User: The target is an NlpC/P60 domain-containing protein.

Target sequence: MHKMNEPKNDSLGNQIVTEAIEWLGTPWFHGQSLKGIGTDCVGFIAGVGIKVGFLPHDFILENYERIPRNNFLVKLLDRLLDRVEGDLCKGDVLMFRKSGVNGHVGIYLGGGEYIHADSINGVIKTYIHECPPVLVYRVPVSGVVKL

Starting minibinder: MSDEGRRPTRRERAMMARLVRVVAELGASPADLRRAERLLRAFERSYSQEYIREIFRIAKRLAA

The two are predicted to dock like this:
Amino acid sequence: MHKMNEPKNDSLGNQIVTEAIEWLGTPWFHGQSLKGIGTDCVGFIAGVGIKVGFLPHDFILENYERIPRNNFLVKLLDRLLDRVEGDLCKGDVLMFRKSGVNGHVGIYLGGGEYIHADSINGVIKTYIHECPPVLVYRVPVSGVVKL
Amino acid sequence: MSDEGRRPTRRERAMMARLVRVVAELGASPADLRRAERLLRAFERSYSQEYIREIFRIAKRLAA
């Protein structure tokens, strides 16, 4: 009767949150995605996605500018994930507009908080009401990005 | 249009120096540490994303 339970087969959202929390305190470095050592906001999402498995393990985000032009991040997320409306779910990828640019992303944790790689503070939590998102994305029902 | 060649800010230099300390803490060989330190000195004179990438290649190998 007694046995050590395997981790339950949690929803993908819970898996995303569990992995994302392990990145807390990772310093910010443009173009990097190395847990505990350095990442930027996009690199953080990619690193989590690869680890959890909604991105292929060989996913490469090529050289991109620190301030994306031509709505690059919106176009990228529209291609890979589902844009959603309504209530936020754990693991949702949130898009933020900063200085007139849709150039920042984070992961919804539940409870009104999200986690993101901030250019000043590294990977931190922030309350939604302090900086509400402008777009919300969700991993497709299949559990992997669209190709 | 890139940041290549400009003087790095004080904050950028400090972050790069911290990255080299992380490489040392991960147990870098003397050769890897000397290379990381040379990359730091080059970066202090002239910003280049390639210097950052090279130190991250060392860190990735050590963290694996």

Model: Every structure and outcome here reflects a computed prediction of the interface rather than a laboratory measurement.

User: Binder Ala59, in helix 3, rests against target Ile37. Would Ala59Leu give a firmer hold?

Model: Yes, a firmer one is predicted, and this variant becomes the reference. Leu59 only grazes target Leu34 and Ile37. A larger nonpolar side chain may suit that greasy patch, but such light contacts don't fully explain the gain.

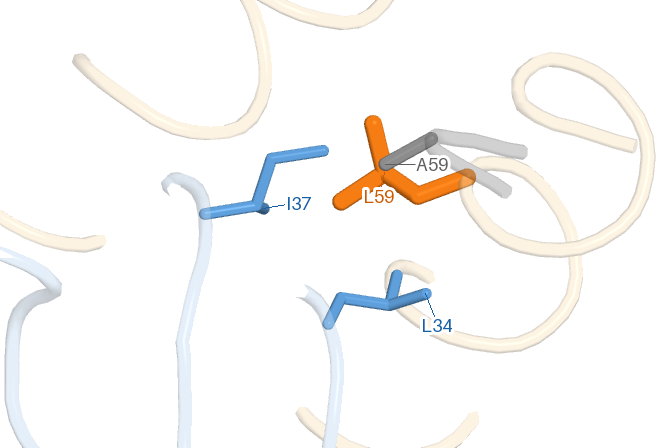
Ala59Leu beside target Leu34 and Ile37, with the old side chain gray, the new one orange and target residues blue. Here and below, any dashes link polar atoms that lie close in one sampled model; the description keeps to bonds found in a majority of the models.

User: Binder Gln49, also in helix 3, just brushes target His30. Does Gln49Met improve binding?

Model: No, predicted binding drops, so Gln49 stays. Methionine does settle against His30, but it gives up glutamine's polar amide, which may suit this spot better. More contact is not automatically a gain.

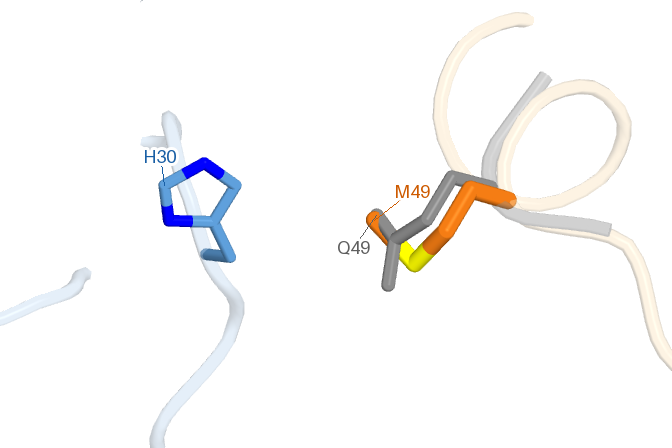
Gln49Met beside target His30.

User: In helix 1, binder Arg18 lies against target Pro27 and hydrogen-bonds to the backbone of Gly36 and Ile37. Is Arg18Tyr an upgrade?

Model: Yes, a predicted upgrade, and it joins the reference. Tyr18 loses the Gly36 bond but keeps the Ile37 bond and the Pro27 contact, and adds packing against target Phe29. Tyrosine probably fits because it offers both a ring for nonpolar neighbors and a hydroxyl for hydrogen bonding.

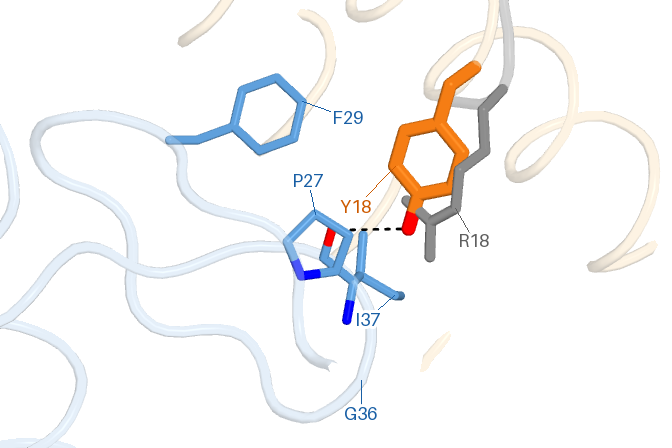
Arg18Tyr with target Pro27, Phe29, Gly36 and Ile37.

User: Binder Met15, a turn earlier, leans on target Phe29. Is Met15Lys likely to make the binder stickier?

Model: Yes, it is expected to be stickier, and Lys15 is carried forward. It still leans on Phe29 and adds a hydrogen bond to the backbone of target Trp28. Its carbon chain seems to take over methionine's role while its amino tip supplies the bond.

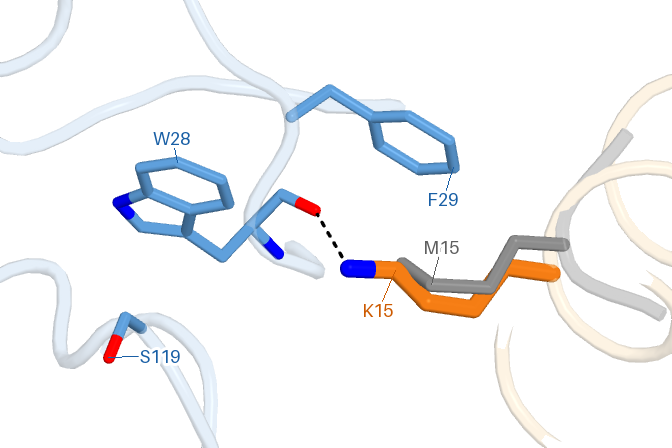
Met15Lys with target Trp28, Phe29 and Ser119.

User: Binder Val22, further along helix 1, sits against target Ile37. Does the binder do better with Val22Lys?

Model: No, about the same in the prediction, so Val22 remains. Lys22 only skims target Gly36 and Ile37, while binder Leu59 now packs against Ile37, perhaps making up the difference.

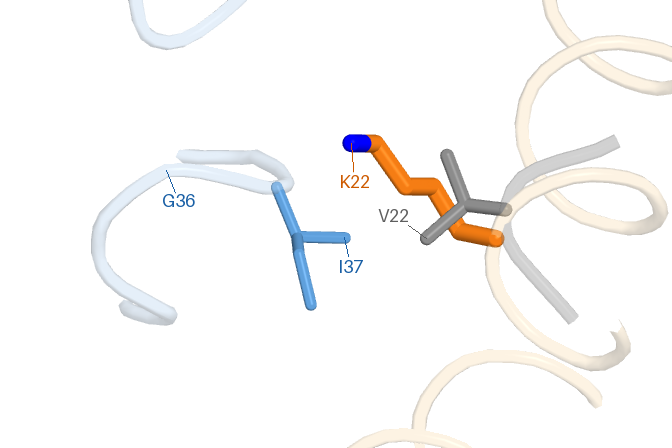
Val22Lys near target Gly36 and Ile37.

User: Binder Leu19, in helix 1, contacts target Phe29. Would Leu19Val tighten the hold?

Model: No, the modelled hold weakens, and Leu19 is kept. Val19 touches both Phe29 and Ile37, and binder Leu59 also meets Ile37. However, binder Tyr18 loses its Phe29 packing and its bond to the Ile37 backbone. The shorter side chain may shift how the helix sits, at its neighbor's expense.

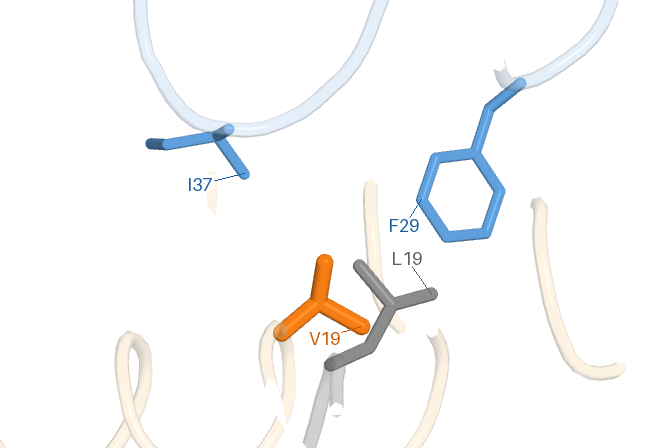
Leu19Val with target Phe29 and Ile37.

User: Binder Phe56, in helix 3, packs against target Phe29, Gln32, Leu34, Ile37 and Gly38. Does Phe56Gln help binding?

Model: No, predicted binding is far worse, and the reference stands. The variant has no reliable placement on the target, so its contacts can't be read. A polar amide is probably a poor substitute for a ring in this largely nonpolar hollow.

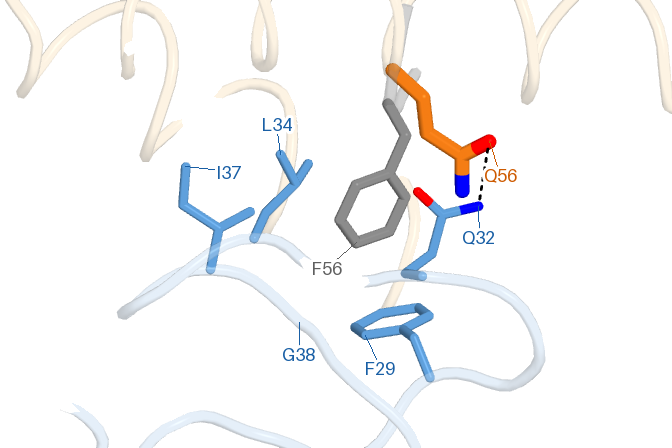
Phe56Gln with target Phe29, Gln32, Leu34, Ile37 and Gly38.

User: Back to binder Val22 and its contact with target Ile37. Is Val22Ala an upgrade?

Model: No, more of a sidegrade as computed, so valine stays. Ala22 makes no consistent contact with the target, and binder Leu59 again moves against Ile37. Valine's own contact appears dispensable.

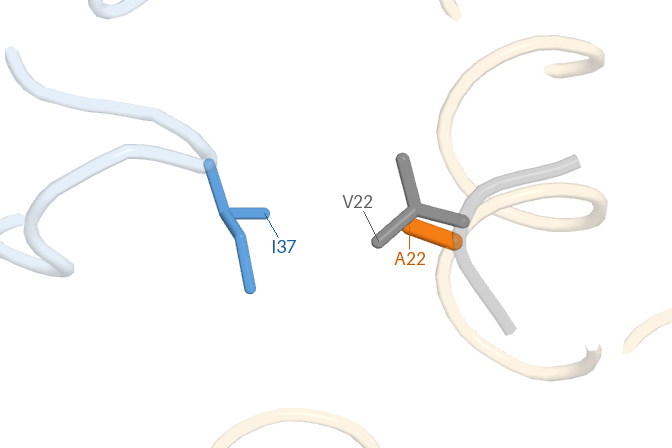
Val22Ala near target Ile37.

User: Is Phe56Asn, replacing the binder's ring between target Phe29, Leu34 and Ile37, likely to be stickier?

Model: No, it is predicted to be far less sticky and is dropped. No trustworthy bound arrangement emerges. Asparagine is polar and shorter than glutamine, so it presumably leaves the hollow poorly filled.

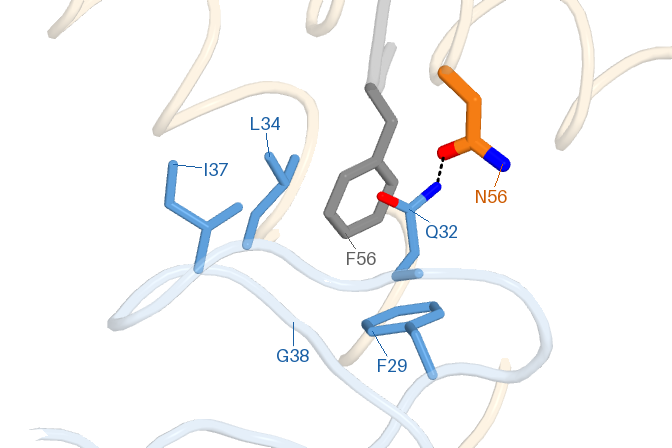
Phe56Asn with target Phe29, Gln32, Leu34, Ile37 and Gly38.

User: Does Val22Leu, enlarging the binder side chain that touches target Ile37, give better binding?

Model: No, worse binding is predicted, and Val22 is retained. Leu22 packs against Ile37 as valine does, so the contacts don't explain the loss. Its branched end may fit awkwardly where flexible lysine can bend away.

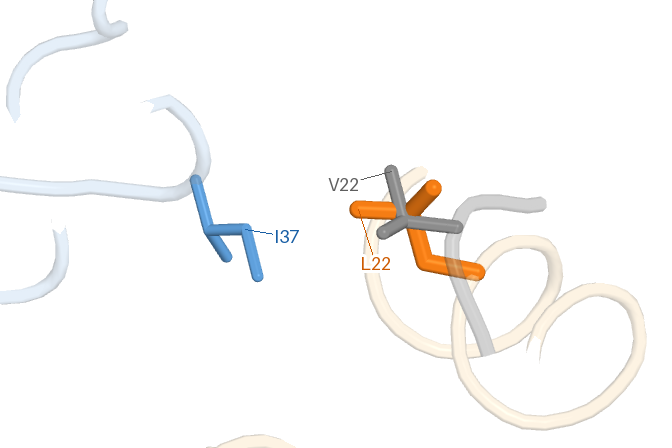
Val22Leu beside target Ile37.

User: Binder Lys60, in helix 3, lies along target Leu34. Would Lys60Arg hold on more firmly?

Model: No, about as firmly in the prediction, so Lys60 stays. Arg60 keeps the Leu34 contact and adds a hydrogen bond to target Gln32. That bond may merely replace one with water, yielding little net benefit.

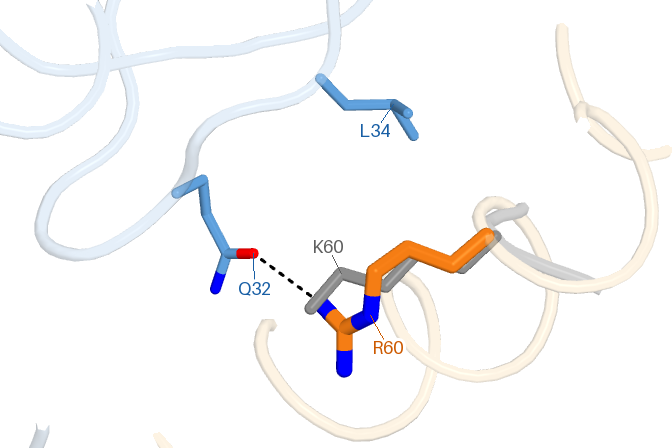
Lys60Arg with target Gln32 and Leu34.

User: Binder Lys15 bonds to the backbone of target Trp28 and rests on Phe29. Does Lys15His raise binding?

Model: No, computed binding falls, and lysine is kept. His15 still meets Phe29 but lacks the Trp28 bond, just as methionine does. Both comparisons suggest that this bond is lysine's advantage.

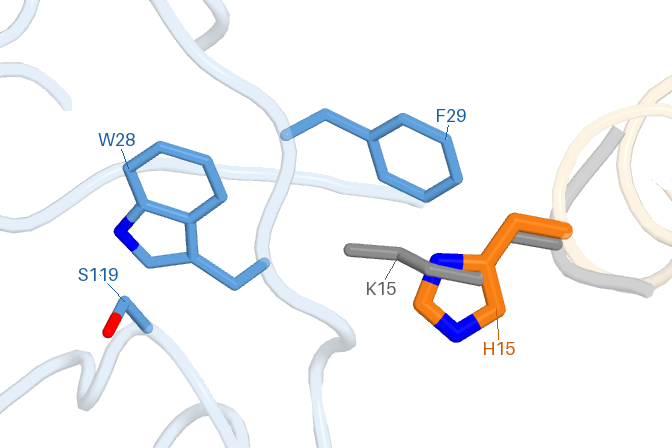
Lys15His with target Trp28, Phe29 and Ser119.

User: Binder Phe56 is the ring lying against the target's Phe29 to Gly38 stretch. Is Phe56Ser an upgrade?

Model: No, a large predicted downgrade, leaving the reference unchanged. The binder's position becomes uncertain. Small, polar serine likely supplies almost none of the ring's packing surface.

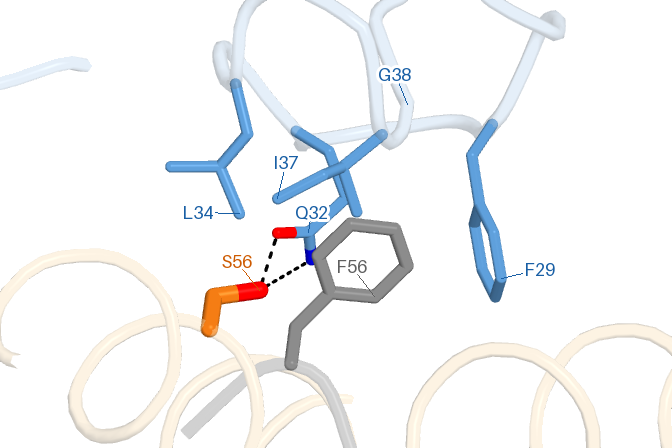
Phe56Ser with target Phe29, Gln32, Leu34, Ile37 and Gly38.

User: Is Val22Thr, at the binder's contact with target Ile37, likely to add stickiness?

Model: No, predicted stickiness is about unchanged, and Val22 stays. Threonine has nearly valine's shape and keeps the Ile37 contact. Its hydroxyl seems to be tolerated, consistent with a position at the rim of the interface.

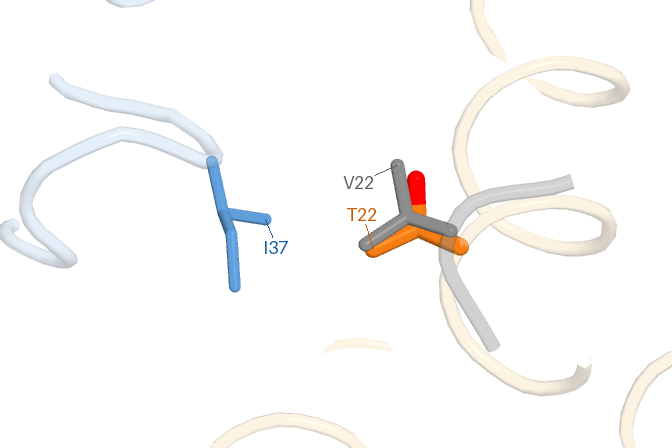
Val22Thr beside target Ile37.

User: Binder Leu19 rests on target Phe29. Does the binder bind better with Leu19Phe?

Model: No, far worse by prediction, so leucine remains. The complex has no dependable geometry to inspect. The rigid ring may crowd the space around Phe29, and since smaller valine also loses ground, this position seems to need a close match in size and shape.

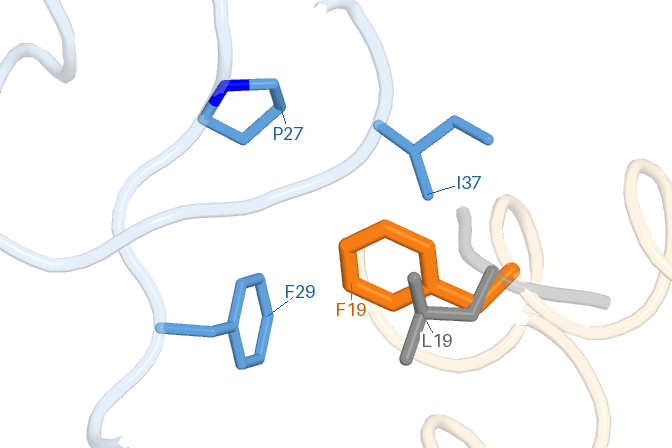
Leu19Phe with target Pro27, Phe29 and Ile37.

User: Binder Leu59 lightly touches target Leu34 and Ile37. Would Leu59Met strengthen the hold?

Model: No, a weaker hold is expected, and Leu59 is kept. Met59 packs against Ile37, as the original alanine does, yet both trail leucine. Leucine's shape may help seat the helix, though the contacts alone don't show why it leads.

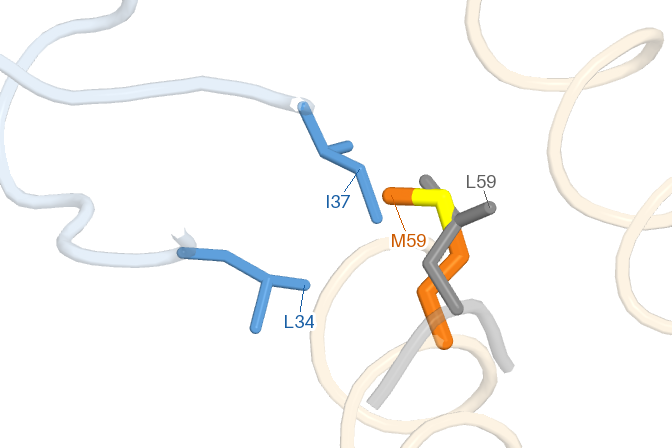
Leu59Met with target Leu34 and Ile37.

User: Does Phe56His, changing the binder ring that meets target Phe29, Leu34, Ile37 and their neighbors, improve binding?

Model: No, predicted binding falls sharply, and Phe56 stays. Again the binder cannot be placed with confidence. Histidine is aromatic but smaller and more polar, so a ring alone is apparently not enough.

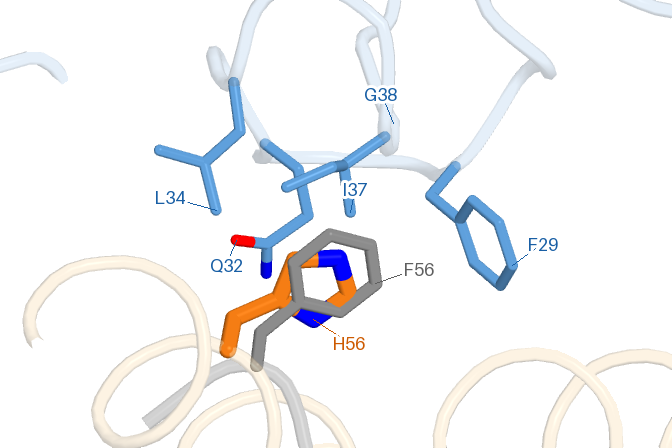
Phe56His with target Phe29, Gln32, Leu34, Ile37 and Gly38.

User: Which design comes out best, and what does this target want from a binder?

Model: The best carries Met15Lys/Arg18Tyr/Ala59Leu. It is predicted to bind far better than the starting design, with a confidently modelled interface.

Final sequence: MSDEGRRPTRRERAKMAYLVRVVAELGASPADLRRAERLLRAFERSYSQEYIREIFRILKRLAA

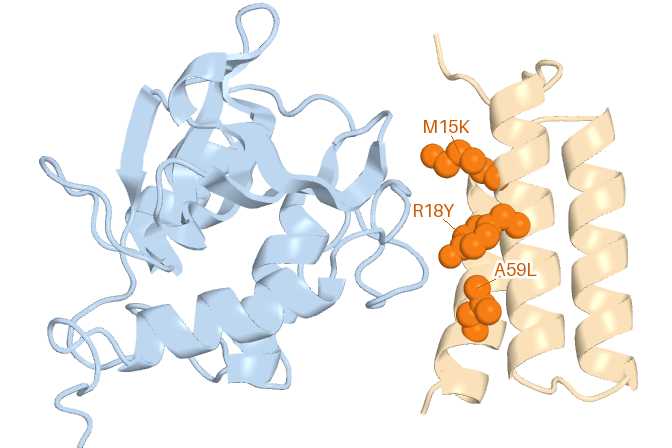
The whole final complex, with the target pale blue, the binder pale orange and side chains that differ from the start as orange spheres.

The predictions favor a close nonpolar fit to the target loops around Phe29, Leu34 and Ile37. On the binder, that means a large hydrophobic ring at position 56, leucine at 19 against Phe29, and leucine at 59 despite its light contact. Nearby, they favor side chains that both pack and hydrogen-bond to the target's backbone: Lys15 to Trp28 and Tyr18 to Ile37.

Binder Asp3 forms a salt bridge with target Arg66, binder Tyr47 hydrogen-bonds to that same arginine, and binder Arg11 bonds to the backbone of target Ile120, but no variant tests their importance. Binder position 60 accepts lysine or arginine, and position 22 accepts valine, alanine, threonine or lysine.

The predictions argue most strongly against smaller, polar residues at binder position 56 and phenylalanine at 19. They also disfavor valine at 19, histidine or methionine at 15, leucine at 22, and methionine at 49 or 59.